Substitutions in a minibinder against a Streptomyces DUF4262 protein

The target was a DUF4262 domain-containing protein from Streptomyces: MSVTSAISPPHTIHYVFDVDGRKPPFAYSSGLAARPGRLYELATTGLPGRWAQGVINSAADQLVNDGLDPGEGLELDAVLQGGYVVRLRRANDTTQCTHARLLASPDVPVWQILTPDKWGFFPGDTHYSEDPEAQPLM

The starting design was a minibinder of 63 residues: QYYLKEVTLIYEGQTIIFTMPVKEPKITMKTAFRFVKYFLGREDASDEEIENEYVDRKIKILN

Structure prediction before any mutation:
Amino acid sequence: MSVTSAISPPHTIHYVFDVDGRKPPFAYSSGLAARPGRLYELATTGLPGRWAQGVINSAADQLVNDGLDPGEGLELDAVLQGGYVVRLRRANDTTQCTHARLLASPDVPVWQILTPDKWGFFPGDTHYSEDPEAQPLM
Amino acid sequence: QYYLKEVTLIYEGQTIIFTMPVKEPKITMKTAFRFVKYFLGREDASDEEIENEYVDRKIKILN
Repeated sequence: MSVTSAISPPHTIHYVFDVDGRKPPFAYSSGLAARPGRLYELATTGLPGRWAQGVINSAADQLVNDGLDPGEGLELDAVLQGGYVVRLRRANDTTQCTHARLLASPDVPVWQILTPDKWGFFPGDTHYSEDPEAQPLM
Repeated sequence: QYYLKEVTLIYEGQTIIFTMPVKEPKITMKTAFRFVKYFLGREDASDEEIENEYVDRKIKILN
């Protein structure tokens, strides 16, 4: 018997709004760190919820499919369409990733997935053409 | 003045938990549809458009 269930990812996506409206919303996963071979959660800033869900899920999938661990500056090419890559950085401030810290630990690594502008540059790059405050670094 | 609410949705079989500011202590259907529009990146869509496009089948509010 072939069992092809509608496989939903086992991890949860949390989408958090800034109450004061001074920063874009951000998203993070919980439950990834509980899976075998994963000792991290993933996050995005400045993306709509469905985009954040897709980016986090596709990055998580590529890391496993390619046998990669997250690393500072690691680029993933199976997340976005159109030949664009995303870039990982270690989040410095994870205090608002409440569910990830509760489910795993207060010290769980959270890797922020940076998305590029239309020229392929990222926030923090000299030539980044968008408002860097629209994709804040965590 | 805003209240922070956690709203649990199921979208495409995945649990999505939103922490969102609302102006009232309870979530209304109007607020739920605004939430779906924001999640999909379609803030300009009509409520009817969202409802027709799967809100009853792809997104459930569990609270």

The site centred on a target strand running from Thr12 to Val16, together with its flanking loops and the helical residues Gly49, Arg50, Gln53, Asn57 and His99. The binder's second strand paired with the target strand through backbone hydrogen bonds. Its first strand reached the target's Arg50 and His99, and its first helix lay against the target's Tyr15, Phe17, Gly49 and Arg50. All structures and binding outcomes here were computed, not measured.

The first step, threonine in place of the binder's Gln14, appeared detrimental to predicted binding. From the second strand, glutamine had rested against the target's Pro9 and Ile13 and hydrogen bonded to His11, Gln53 and Asn57. Threonine only grazed His11 and Gln53, probably because its short, branched side chain could not span these partners. Gln14 was retained.

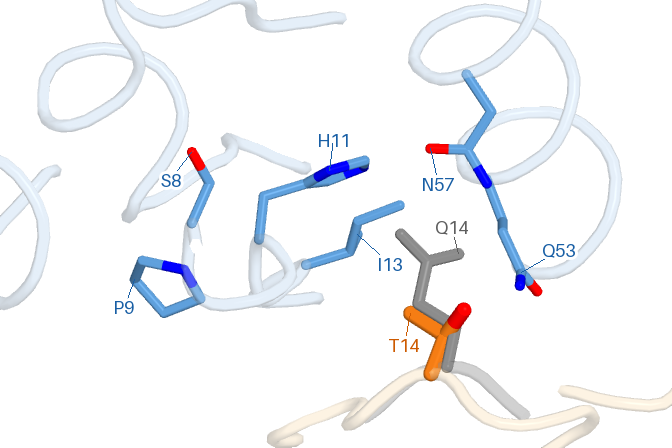
Threonine (orange) in place of the binder's Gln14 (gray), with target residues in blue, including Pro9, His11, Ile13, Gln53 and Asn57. Throughout, dashed lines are the polar contacts of just the one model drawn; only those that persist from model to model count as bonds in the text.

With glutamine in place of Glu6, on the binder's first strand, the modelled interface became neither stronger nor weaker. Both side chains hydrogen bonded to the target's His99, which suggested that this contact did not need a negative charge. The starting design remained the best so far.

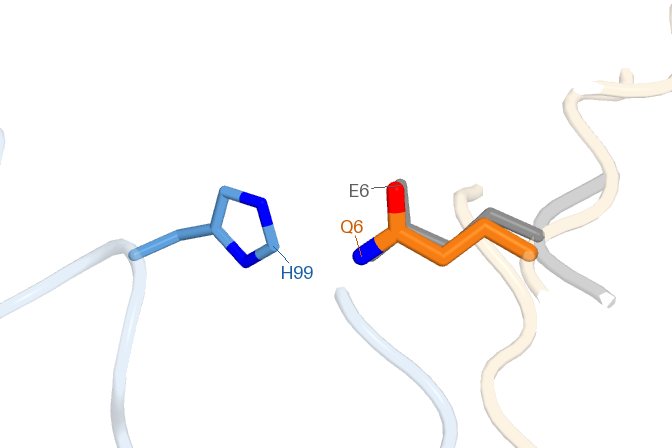
Glutamine in place of the binder's Glu6, with the target's His99.

Leucine in place of Phe18, on the binder's second strand, was predicted to bind far better than the best design so far. Phenylalanine had touched the target's Tyr15 and Phe17, whereas leucine touched only Tyr15. Elsewhere, however, the binder's Tyr2 and Pro21 came against the target's Val19, and its Tyr11 gained a backbone hydrogen bond with the target's Gln53. The smaller hydrophobic side chain may have let the surrounding surfaces settle together. Leu18 was carried forward.

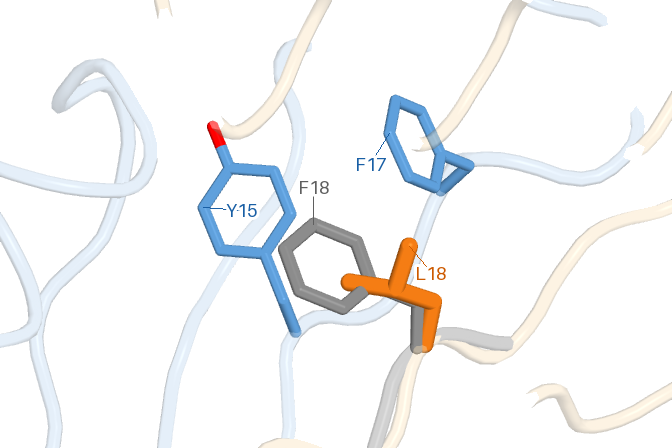
Leucine in place of the binder's Phe18, with the target's Tyr15 and Phe17.

The variant with alanine in place of Met20, further along the same strand, behaved in the prediction as an improved binder. Alanine kept methionine's contact with the target's Phe17. The binder's Phe39 and Leu40 gained packing against the target's Gln53 and Arg50, respectively, while its Tyr2 and Pro21 left the target's Val19, and Pro21 also left Phe17. Removing a long, flexible side chain perhaps seated the binder's helix better. Ala20 joined Leu18 in the best design so far.

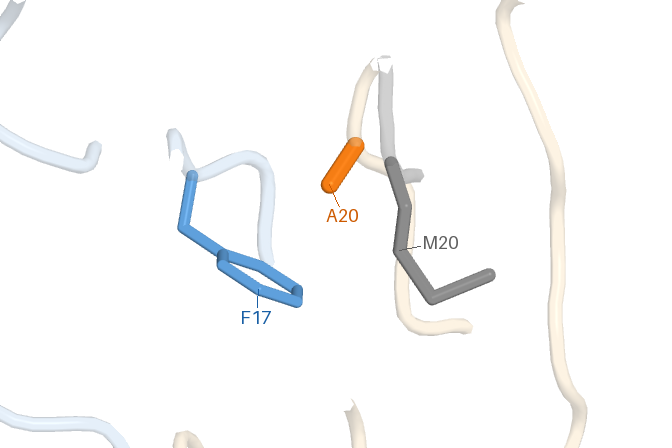
Alanine in place of the binder's Met20, with the target's Phe17.

The form of the binder with lysine in place of Gln14 was expected to grip the target less tightly. Lysine only brushed the target's Gln53 and Asn57, and glutamine's contacts with Pro9, His11 and Ile13 disappeared. An amide both donates and accepts hydrogen bonds, while lysine's charged tip only donates, which may have made it a poor match for this polar cluster. Glutamine stayed.

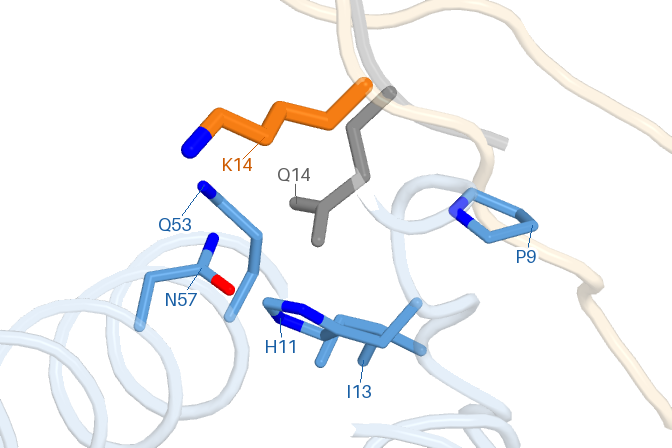
Lysine in place of the binder's Gln14, with the target's Pro9, His11, Ile13, Gln53 and Asn57.

The next step, histidine in place of Gln14, appeared harmful to modelled binding. Histidine made only marginal contact with the target's Gln53 and Asn57 and reproduced none of glutamine's hydrogen bonds. Although its ring can donate and accept, it presumably could not present those groups where the amide had. The substitution was dropped.

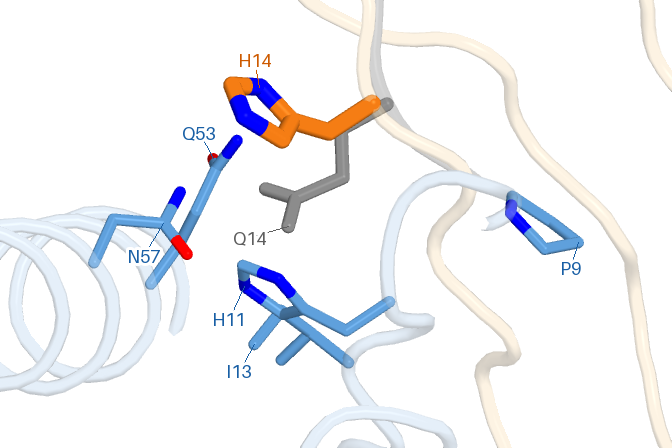
Histidine in place of the binder's Gln14, with the target's Pro9, His11, Ile13, Gln53 and Asn57.

With arginine in place of Leu40, on the binder's first helix, the predicted interface became weaker. Leucine had lain against the target's Arg50, whereas the new arginine brought a positive charge close to that already positive residue. Loss of leucine's fit, compounded by repulsion, was a likely cause. Leu40 was kept.

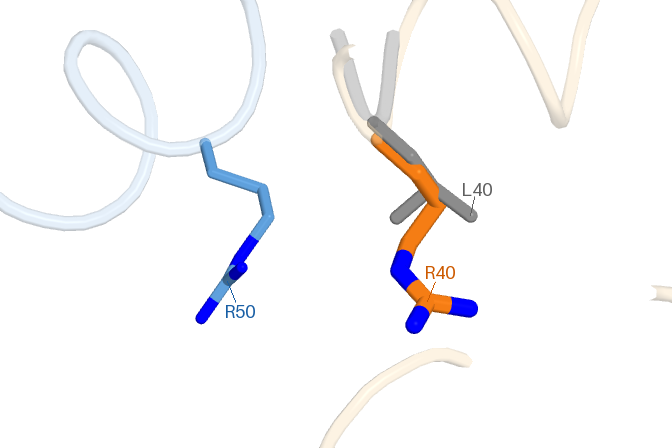
Arginine in place of the binder's Leu40, with the target's Arg50.

Aspartate in place of Ile17, in the middle of the binder's second strand, was computed to be far worse than the best design so far. Isoleucine had covered the target's Thr12 and His14 while its backbone paired with Ile13 and Tyr15. The variant could not be placed reliably on the target, so its contacts were unknown. Aspartate is a poor strand former and is costly to shield from water, and either property could have disrupted the pairing. It was not adopted.

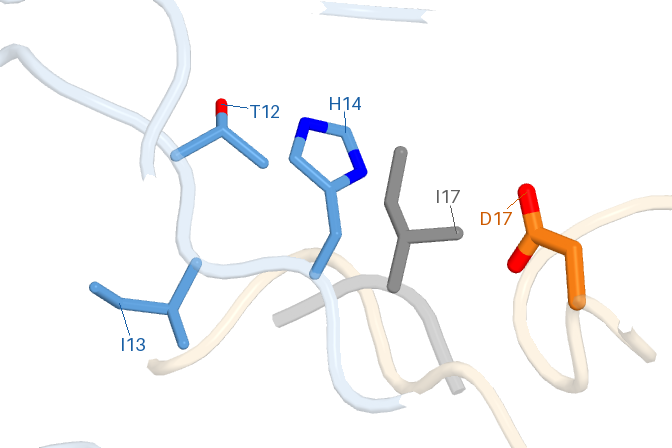
Aspartate in place of the binder's Ile17, with the variant laid onto the earlier design's pose beside the target's Thr12, Ile13 and His14.

The variant with glutamate in place of Tyr2, in a loop at the binder's N terminus, behaved in the prediction much like the best design so far. Tyrosine had leaned on the target's Arg22. Glutamate formed a salt bridge with that arginine but also sat near the target's negatively charged Asp20, so attraction and repulsion may have roughly cancelled. Tyr2 remained.

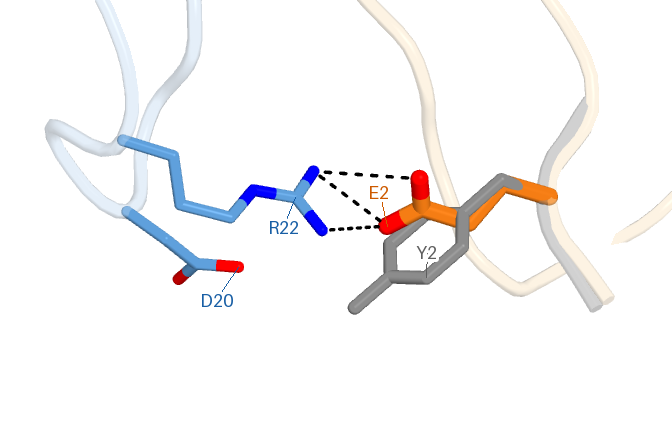
Glutamate in place of the binder's Tyr2, with the target's Asp20 and Arg22.

The form with asparagine in place of the binder's Gln14 was expected to hold the target about as tightly. The shorter amide still hydrogen bonded to the target's Gln53, Asn57 and His11 backbone and still touched Ile13, although it gave up Pro9 and the other bond to His11. Set beside threonine, lysine and histidine, this suggested that the amide mattered more than its exact reach. The best design so far kept glutamine.

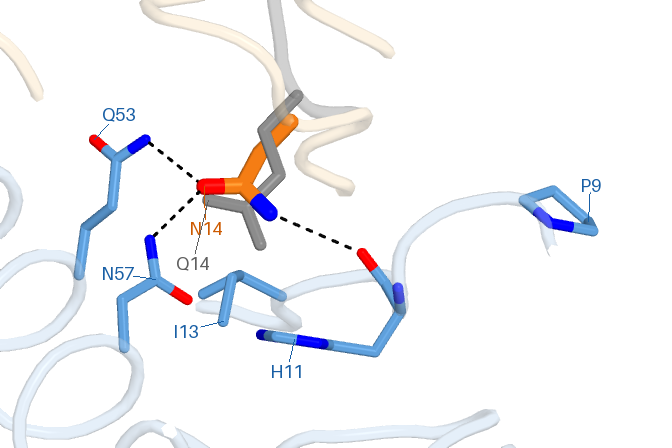
Asparagine in place of the binder's Gln14, with the target's Pro9, His11, Ile13, Gln53 and Asn57.

Glycine in place of Val55, in a binder loop, appeared beneficial to predicted binding. Neither residue made lasting contact with the target, and the only interface change was new packing between the binder's Tyr11 and the target's Gln53. The contacts did not clearly explain the gain, though glycine allows backbone angles that valine does not and might have relaxed the loop. Gly55 was carried forward with Leu18 and Ala20.

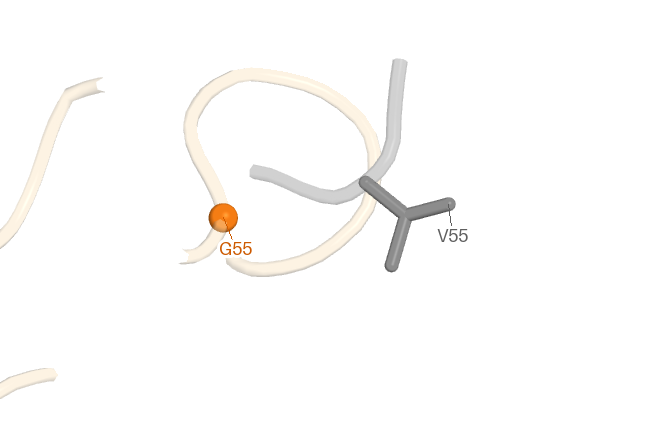
Glycine in place of the binder's Val55, with the old binder laid onto the new pose and no target residue near enough to be drawn.

With tryptophan in place of Ile16, on the binder's second strand, the computed interface became weaker. Isoleucine had fitted against the target's Ile13 and Gln53. Tryptophan kept these, reached His14, Tyr15, Ala27 and Gly49, and hydrogen bonded to Gln53. However, the binder's Gln14 lost hydrogen bonds to the target's His11 and Gln53, and its Thr15 came away from the target's Thr12. The bulky ring seemed to gain its contacts at the expense of more useful ones nearby. Ile16 stayed.

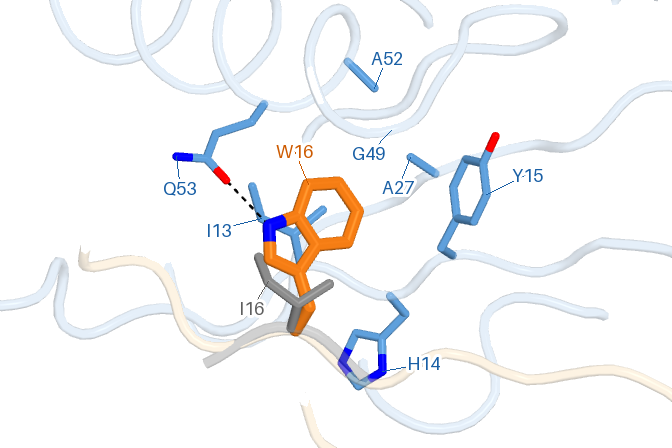
Tryptophan in place of the binder's Ile16, with the target's Ile13, His14, Tyr15, Ala27, Gly49, Ala52 and Gln53.

Phenylalanine in place of the binder's Leu40 was predicted to bind worse than the best design so far. The ring still lay against the target's Arg50, but leucine's backbone hydrogen bond to that residue was lost. The binder's Gly13 also lost its bond to the target's Ser8, although its Phe39 gained one to the target's Gly49. Together with the arginine result, this suggested that leucine's shape mattered as well as its lack of charge. Leucine was again retained.

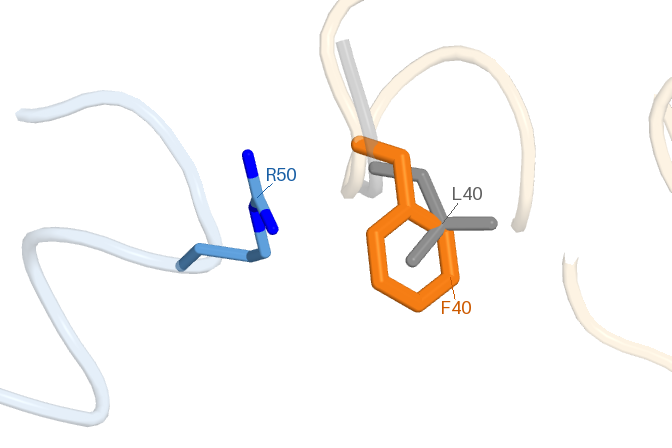
Phenylalanine in place of the binder's Leu40, with the target's Arg50.

The variant with threonine in place of Ile17 was modelled as a binder equivalent to the best design so far. Threonine preserved the backbone pairing with the target's Ile13 and Tyr15. It no longer touched Thr12, but it stayed against His14 and added a hydrogen bond to it. Unlike aspartate, threonine is uncharged and shares isoleucine's strand-favoring beta branch, which probably explained the tolerance. Ile17 was left in the design.

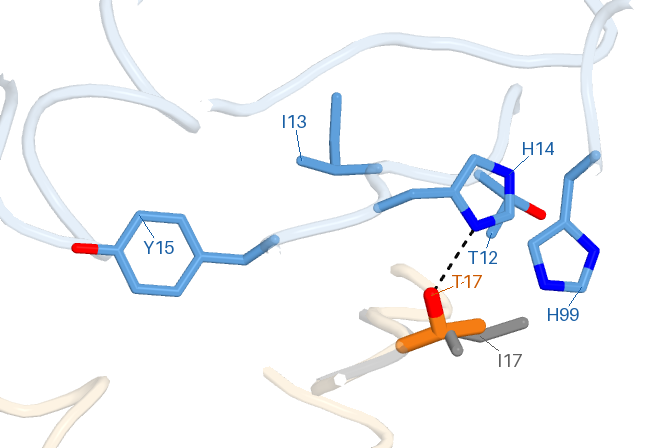
Threonine in place of the binder's Ile17, with the target's Thr12, Ile13, His14, Tyr15 and His99.

The form with aspartate in place of Phe39, on the binder's first helix, was expected to grip less tightly. Phenylalanine had nestled among the target's Tyr15, Gly49, Arg50 and Gln53, with a backbone hydrogen bond to Arg50. Aspartate exchanged all this for a salt bridge to Arg50. Some packing was gained elsewhere, but the binder's Arg34 lost its salt bridge to the target's Asp20, and its Tyr38 left the target's Tyr15. The new charge pair apparently could not replace the ring's packing, and Phe39 was kept.

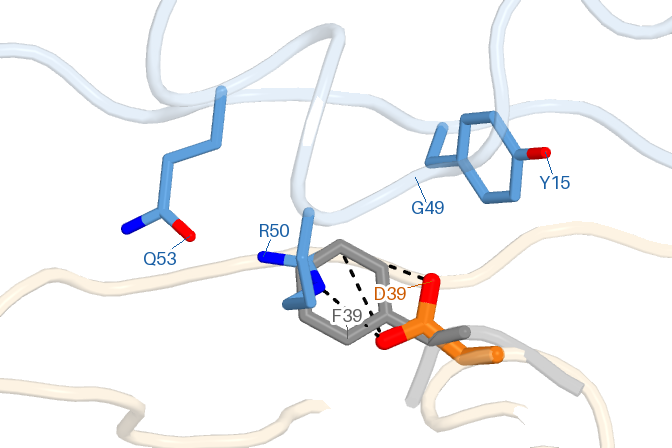
Aspartate in place of the binder's Phe39, with the target's Tyr15, Gly49, Arg50 and Gln53.

Lysine in place of Tyr38, on the same helix, appeared inconsequential for predicted binding. Tyrosine had spread over the target's Tyr15, Phe17 and Val19, whereas lysine touched only Phe17. The hydrocarbon part of lysine may have supplied enough packing there, with the ring's other contacts adding little. This step left the design unchanged.

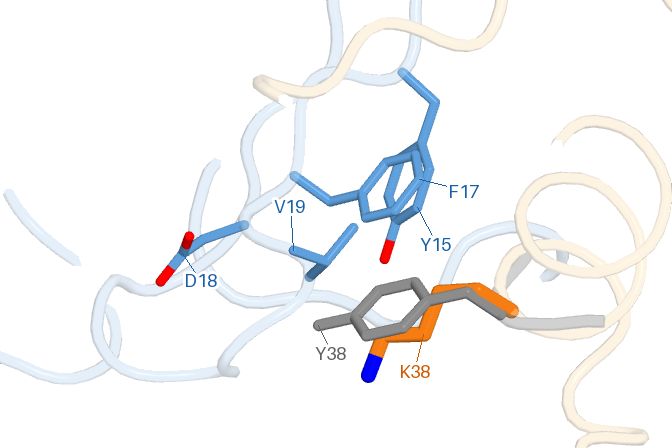
Lysine in place of the binder's Tyr38, with the target's Tyr15, Phe17, Asp18 and Val19.

The best design overall carried leucine in place of Phe18, alanine in place of Met20 and glycine in place of Val55. It was predicted to bind far better than the starting design, and its interface was modelled with confidence.

Its sequence was: QYYLKEVTLIYEGQTIILTAPVKEPKITMKTAFRFVKYFLGREDASDEEIENEYGDRKIKILN

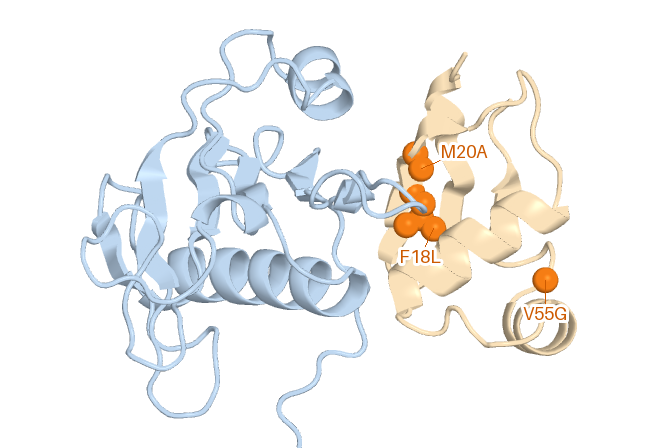
The whole final complex, with the target in pale blue, the binder in pale orange, and the binder's Leu18, Ala20 and Gly55 as orange spheres.

Taken together, the predictions favored a binder whose second strand paired with the target's backbone from Ile13 to Phe17 and carried side chains of modest size. Binder position 14 did best with an amide, glutamine or asparagine, directed at the target's His11, Gln53 and Asn57. Along the rest of the binder strand, the predictions favored isoleucine at 16, an uncharged beta-branched residue at 17, leucine at 18 against the target's Tyr15, and alanine at 20 against its Phe17. On the binder's helix they favored phenylalanine at 39 and leucine at 40, both lying against the target's Arg50. Glycine was preferred at binder position 55 for uncertain reasons, while positions 2, 6 and 38 each tolerated the one alternative tried.

The predictions disfavored threonine, lysine or histidine at binder position 14, extra bulk at 16, 18 and 20, arginine or phenylalanine at 40, and aspartate at 39 and especially at 17. Neither added contacts nor a new salt bridge guaranteed better predicted binding, and the side chains that fared best generally left the strand pairing and the neighboring hydrogen bonds intact.